# Mutating a nanobody against a TlpA family disulfide reductase

The target is a TlpA family protein disulfide reductase from Actinomycetes: MTSIDGQQISLPAAGKPTAVFFFSVGCGECVGGVRSLGEAAASAEDNGTDAQFLAVDMDPREPKETIEGFMEYVEAEHVPAAIDEGAVLSQRFDVAALSTLIIVDADGKVTFRATDPAADTIVAELEKAGA

The starting binder is a nanobody of 121 residues: DVQLQESGGGSVQAGGSLTLSCTASGLTGSIILMGWYRQAPGKERELIATIFSGGLTKYKDSVQGRFIITRDNTGDNTKSTVTLQMNRLKPEDTAVYYCNTVLYGSIYYTWGQGTRVTVSS

Numbering runs sequentially along each chain, not by an antibody scheme. All structures and binding changes here come from computation, and none has been measured in the lab.

The site has two main parts. The binder's CDR3 lies along the target's loop at G26 and the helix beginning at G28, held partly by backbone hydrogen bonds. CDR2 rests on a helical face formed by the target's G69, F70, E72 and Y73, while I32 of CDR1 spans both regions.

Each trial mutates the best binder so far, called the parent sequence.

## 1. S53Y, L56Y and Y104L

In CDR2, S53 hydrogen-bonds to the target's Y73 and L56 rests on its G69 and E72. In CDR3, Y104 lies against its V31. Do S53Y, L56Y and Y104L compromise recognition of the target?

Yes, predicted recognition suffers badly, and no reliable pose emerges. Two new rings may crowd the helix, though any of the three mutations could be responsible.

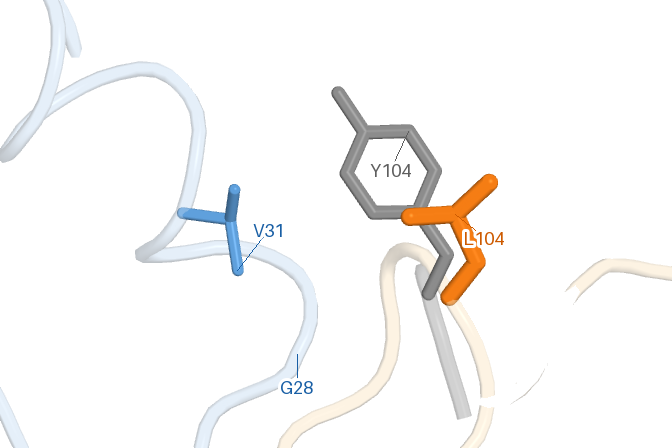
Y104L overlaid on the parent's pose near target G28 and V31, with the old side chain gray, the new one orange and target residues blue. The close-ups each come from a single predicted structure, whose polar contacts are dashed; the text goes by what most predictions agree on, which may be fewer bonds.

## 2. V102Y and Y108N

Both CDR3 residues meet the target's G26, V102 by packing and Y108 by a backbone hydrogen bond. After V102Y and Y108N, does the binder attach better?

No, it is predicted to attach far less well, and its placement is uncertain. A tyrosine may be too large for the space valine fills against the loop.

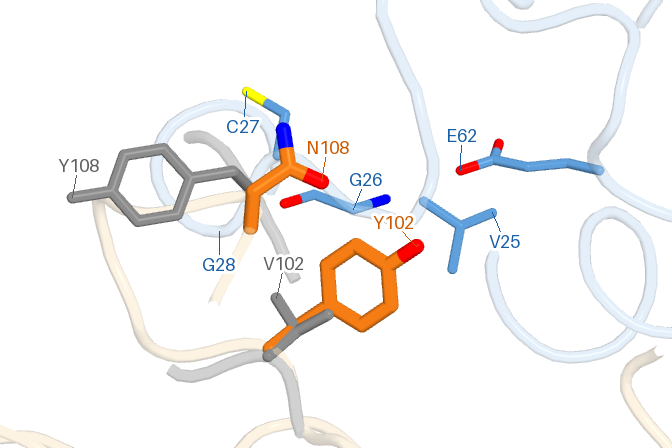
V102Y and Y108N overlaid on the parent's pose, near target V25, G26 and C27.

## 3. L33I, V102N and Y108I

L33 in CDR1 grazes the target's V25, while V102 and Y108 sit at its G26. Do L33I, V102N and Y108I confer improved recognition?

No, computed recognition worsens sharply, without a trustworthy pose. Asparagine could be costly to bury where valine packed, but its effect is not isolated.

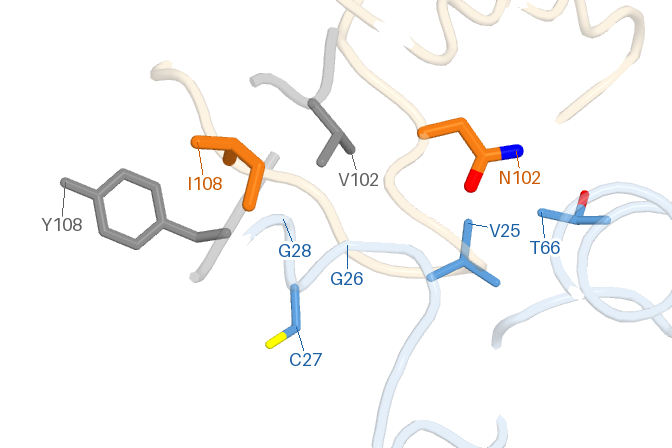
Y108I and V102N overlaid on the parent's pose, near target G26, C27 and T66.

## 4. K58H

K58 in CDR2 leans on the target's G69. Assume K58H is introduced. Is binding predicted to drop?

Yes, steeply. Histidine keeps that contact and also reaches the target's E65, so the contacts do not explain the fall. Giving up a positive charge near an acidic helix might matter in this parent.

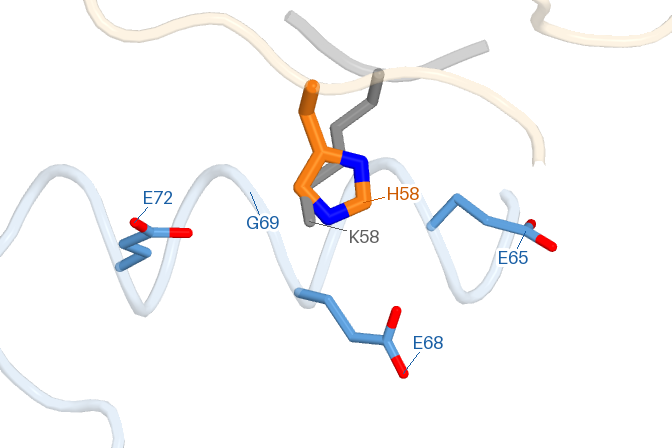
K58H beside target E65, E68, G69 and E72.

## 5. Y104M and G105W

Y104 covers the target's V31, and its CDR3 neighbor G105 brushes the target's G28 and E29. What do Y104M and G105W do to affinity?

They greatly reduce predicted affinity and leave the pose unresolved. Glycine lets backbones approach closely and adopt unusual angles, so tryptophan may obstruct or reshape this turn.

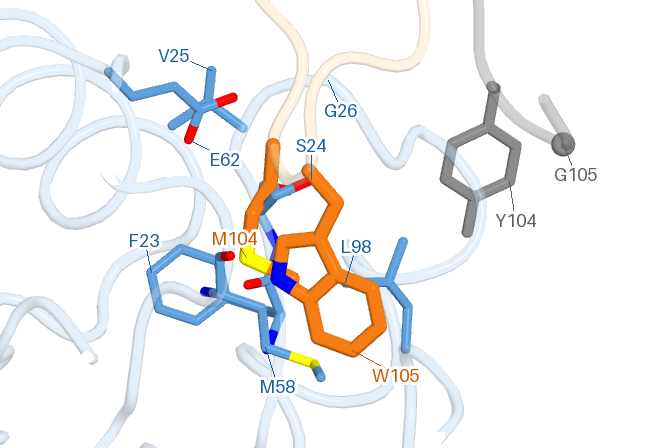
Y104M and G105W overlaid on the parent's pose, with target F23, V25, G26 and E62.

## 6. T50S, L103D and Y109F

T50 in CDR2 and L103 in CDR3 only skim the target's T66 and G28, respectively. Y109 packs against its G26 and E62 and hydrogen-bonds to E62. Would the T50S, L103D, Y109F variant bind less well than the parent sequence?

Yes, far less well in the prediction, with no dependable pose. Phenylalanine lacks tyrosine's hydrogen-bonding hydroxyl, and aspartate brings negative charge toward an acidic surface. Either could contribute.

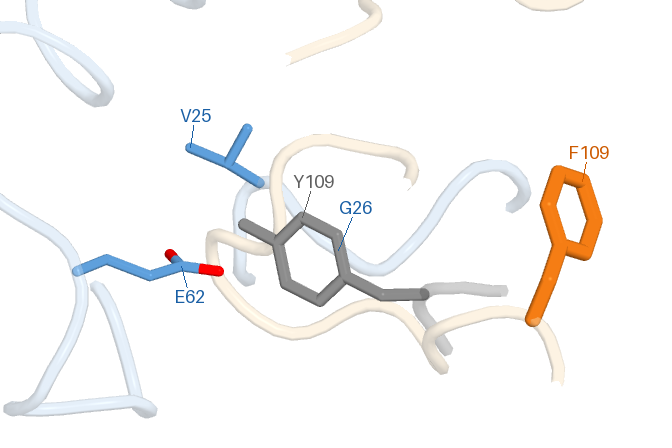
Y109F overlaid on the parent's pose, near target V25, G26 and E62.

## 7. L103W and Y104F

L103 makes only glancing contact with the target's G28, while Y104 rests on its V31. Do L103W and Y104F compromise recognition?

Yes, modelled recognition is severely compromised, and the binder cannot be placed reliably. Tryptophan's bulk may disturb CDR3, or the hydroxyl at 104 may be missed.

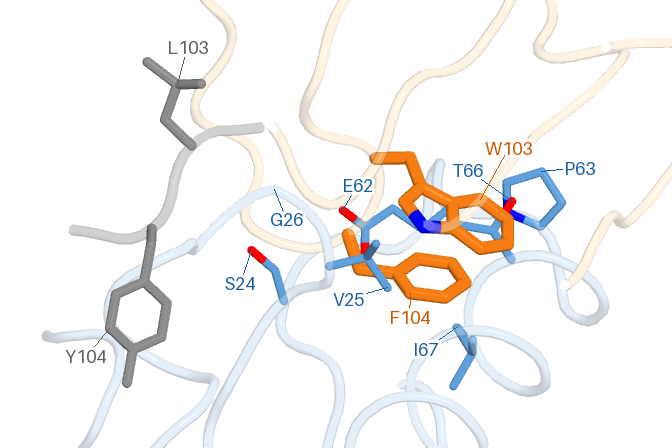
Y104F and L103W overlaid on the parent's pose, with target V25, G26, E62 and T66.

## 8. L56R

L56 lies against the target's G69 and E72. With L56R alone, does the binder attach better?

No, predicted attachment is much weaker. Arginine forms salt bridges with the target's E68 and E72, but the binder takes a different pose. The charge pairing may come at the expense of the fit elsewhere.

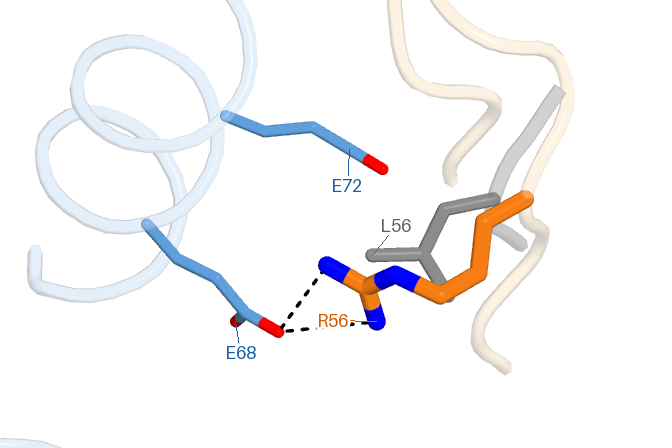
L56R near target E68 and E72, with the old binder overlaid on the new pose.

## 9. G54T, L56R and Y104E

G54 in CDR2 hardly reaches the target's Y73, L56 touches its G69 and E72, and Y104 touches its V31. Do G54T, L56R and Y104E confer improved recognition?

Yes, predicted recognition improves, and this variant becomes the parent sequence. T54 packs against the target's Y73. R56 keeps the G69 contact and forms salt bridges with the target's E72 and E77. E104 retains V31, forms a salt bridge with the target's R35, and both packs against and hydrogen-bonds to its Y73.

The binder's I32, F52 and K58 shift their contacts, and S53 loses its hydrogen bond. Since L56R alone fares poorly, one or both companions probably support a pose in which its charge is useful.

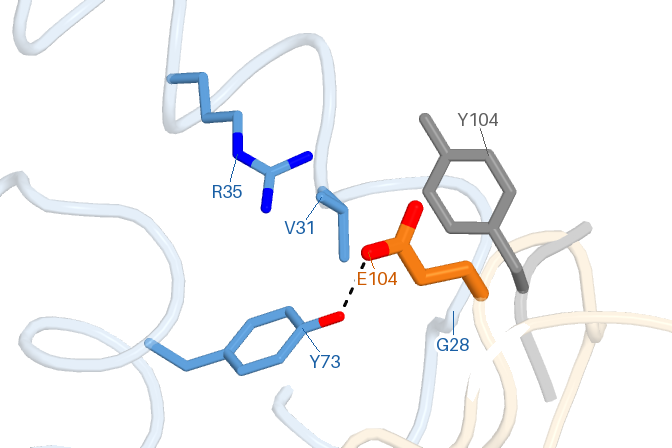
Y104E among target G28, V31, R35 and Y73.

## 10. F52L and Y108L

F52 in CDR2 now covers the target's T66, G69 and F70, while Y108 only grazes its G26. Suppose F52L and Y108L are introduced. Is binding predicted to drop?

Yes, by a lot, and the pose shifts. L52 touches the target's G69 and E72 instead, L108 has no lasting contact, and T54 leaves the target's Y73. A flat ring probably covers the shallow surface over glycine better than leucine does.

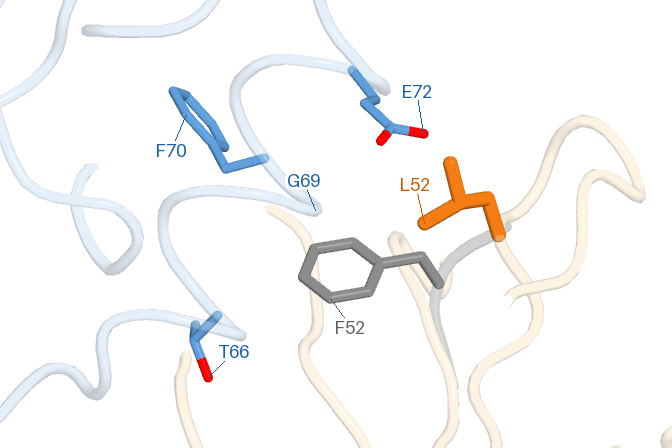
F52L beside target T66, G69, F70 and E72.

## 11. I107K and Y108G

In this parent, I107 of CDR3 lightly touches the target's G26, C27 and E29, and Y108 skims its G26. What do I107K and Y108G do to affinity?

They raise predicted affinity, and both mutations carry forward. K107 forms a salt bridge with the target's E29, and G108 restores the backbone hydrogen bond to its G26. Lysine suits the acidic neighbor, and glycine may let the backbone settle closer, though their shares cannot be separated.

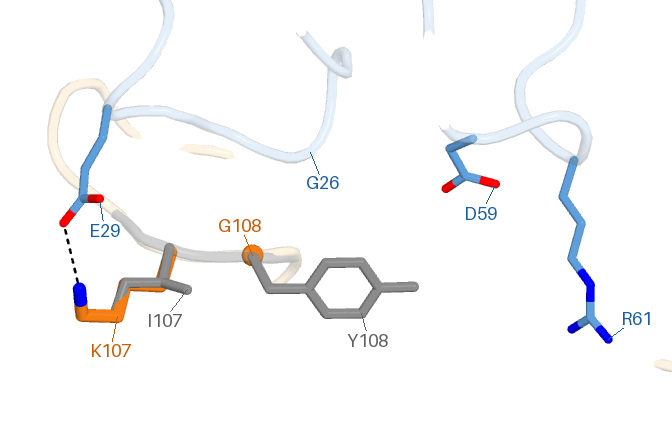
I107K and Y108G with target G26, E29, D59 and R61.

## 12. E104P and K107R

E104 engages the target's V31, R35 and Y73, and K107 pairs with its E29. Would the E104P, K107R variant bind less well than the parent sequence?

Yes, it is expected to bind far less well. R107 preserves the salt bridge, but P104 merely brushes the target's G28, and R56 loses its hold on the target's E68, G69 and E77. The missing glutamate network is the likelier cause.

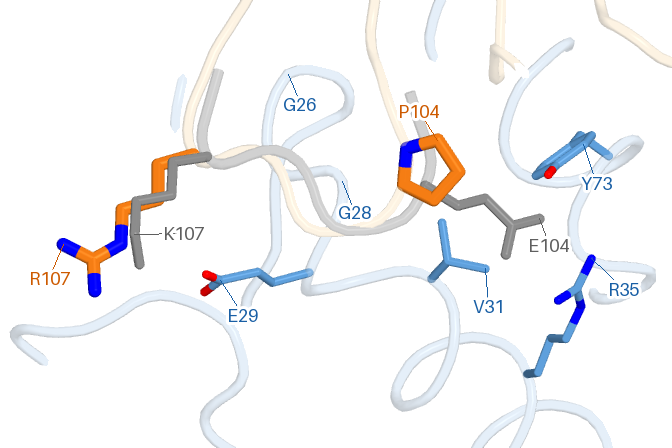
E104P and K107R near target G28, E29, R35 and Y73.

## 13. L33P, G105R and Y109W

L33 skims the target's V25 and T66. G105 makes a backbone hydrogen bond with its G28, and Y109 rests on its G26 and hydrogen-bonds to its E62. Do L33P, G105R and Y109W compromise recognition?

Yes, computed recognition falls sharply, with no credible pose. Proline could distort the binder's backbone, and either larger side chain could crowd the target's loop.

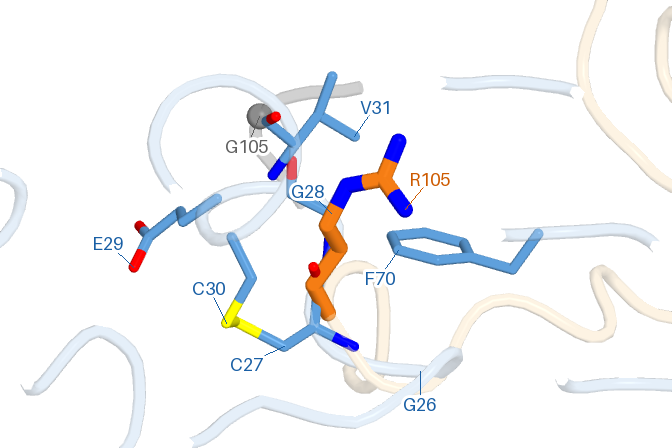
G105R overlaid on the parent's pose, near target C27, G28, E29 and V31.

## 14. Y109V

Y109 links the target's G26 and E62 through packing and a hydrogen bond. After Y109V, does the binder attach better?

No, modelled attachment is far weaker. Valine makes no stable contact, G108 loses its bond to the target's G26, and R56 loses the target's E77. A new salt bridge from binder E44 to target R61 does not compensate. Tyrosine's reach and hydroxyl seem to steady the wider interface.

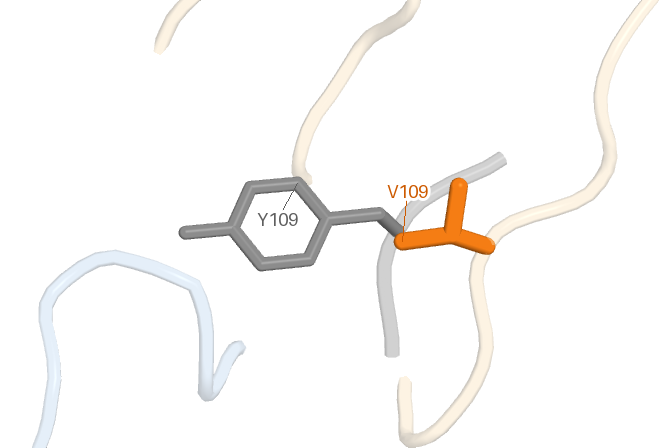
Y109V with the old binder overlaid on the new pose and no target residue close enough to draw.

## 15. L33K, F52L and S53R

L33 is in faint contact with the target's V25 and T66, and S53 with its Y73. F52 lies across its T66, G69 and F70. Do L33K, F52L and S53R confer improved recognition?

No, predicted recognition is much worse, and the pose is undetermined. Losing the ring at 52 may again hurt, but two new charges cloud the explanation.

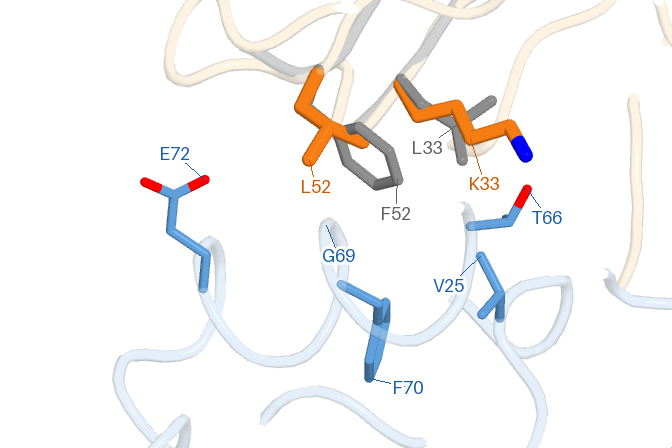
F52L and L33K overlaid on the parent's pose, near target V25, T66 and F70.

## 16. K58H

In the current parent sequence, K58 rests on the target's E65. Assume K58H is introduced here. Is binding predicted to drop?

No, it is predicted to rise, and H58 is kept. Histidine holds the same contact, while T54 gains a hydrogen bond to the target's E72. The compact ring may let CDR2 sit better in this background. The same mutation is harmful in trial 4, so its effect depends on the surrounding sequence.

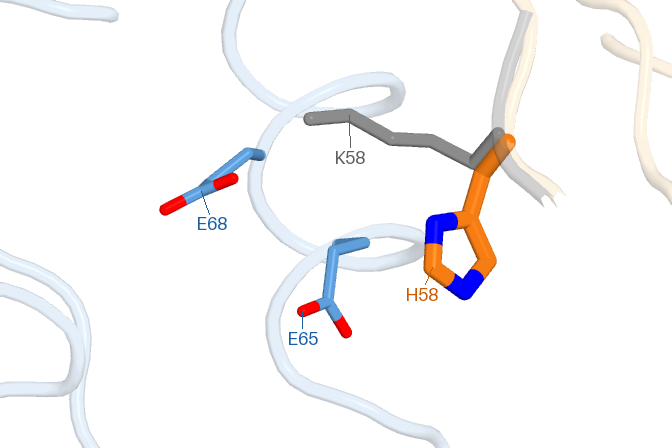
K58H beside target E65 and E68.

## 17. V102A, E104I and S106G

V102 packs against the target's G26, E104 engages its V31, R35 and Y73, and S106 makes backbone hydrogen bonds with its G28 and E29. What do V102A, E104I and S106G do to affinity?

They reduce predicted affinity greatly. A102 and G106 retain their contacts, but I104 keeps only the packing on the target's Y73, and T54 loses its hydrogen bond. As in trial 12, removing the glutamate is the leading suspect.

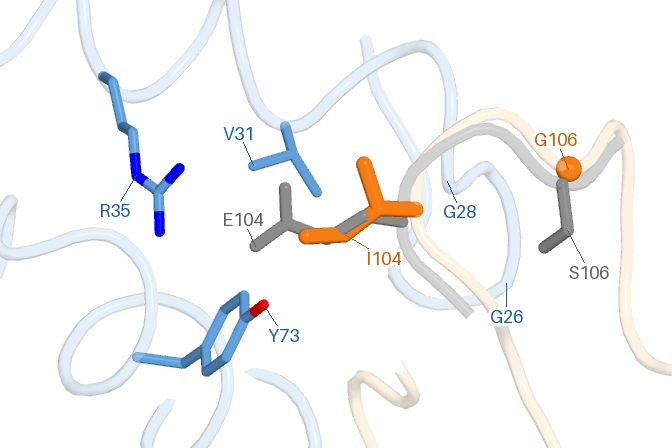
S106G and E104I near target G28, V31, R35 and Y73.

## What this target wants from a binder

The best design comes from trial 16 and carries G54T, L56R, K58H, Y104E, I107K and Y108G: DVQLQESGGGSVQAGGSLTLSCTASGLTGSIILMGWYRQAPGKERELIATIFSTGRTHYKDSVQGRFIITRDNTGDNTKSTVTLQMNRLKPEDTAVYYCNTVLEGSKGYTWGQGTRVTVSS

It is predicted to bind far better than the starting nanobody, with a confidently modelled interface.

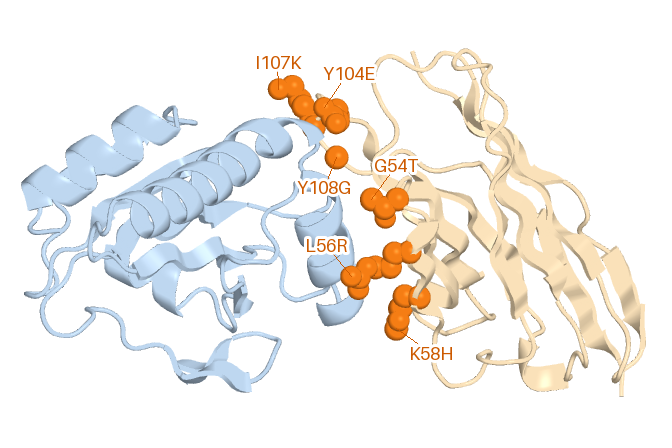
The final complex, with the target pale blue, the binder pale orange and side chains that differ from the start as orange spheres.

The predictions favor a hydrophobic center with matched charges around it. The binder's I32 and F52 cover the target's V31, T66, G69, F70 and Y73. Around them, glutamate at 104 pairs with the target's R35 and Y73, arginine at 56 with its E72 and E77, and lysine at 107 with its E29. Threonine at 54 adds packing and a hydrogen bond, and histidine at 58 helps once the other mutations are present.

In CDR3, the predictions favor close backbone contact, with small residues at 105, 106 and 108 bonding to the target's G26, G28 and E29. Valine at 102 rests on that loop, and tyrosine at 109 reaches the target's E62.

They argue most directly against replacing that tyrosine with valine. From combined mutations, they also caution against bulk at 102, 103 or 105, losing the ring at 52, and trading the glutamate at 104 for a nonpolar residue. Finally, a salt bridge is not enough by itself, since arginine at 56 is favored only alongside mutations that appear to support the whole pose.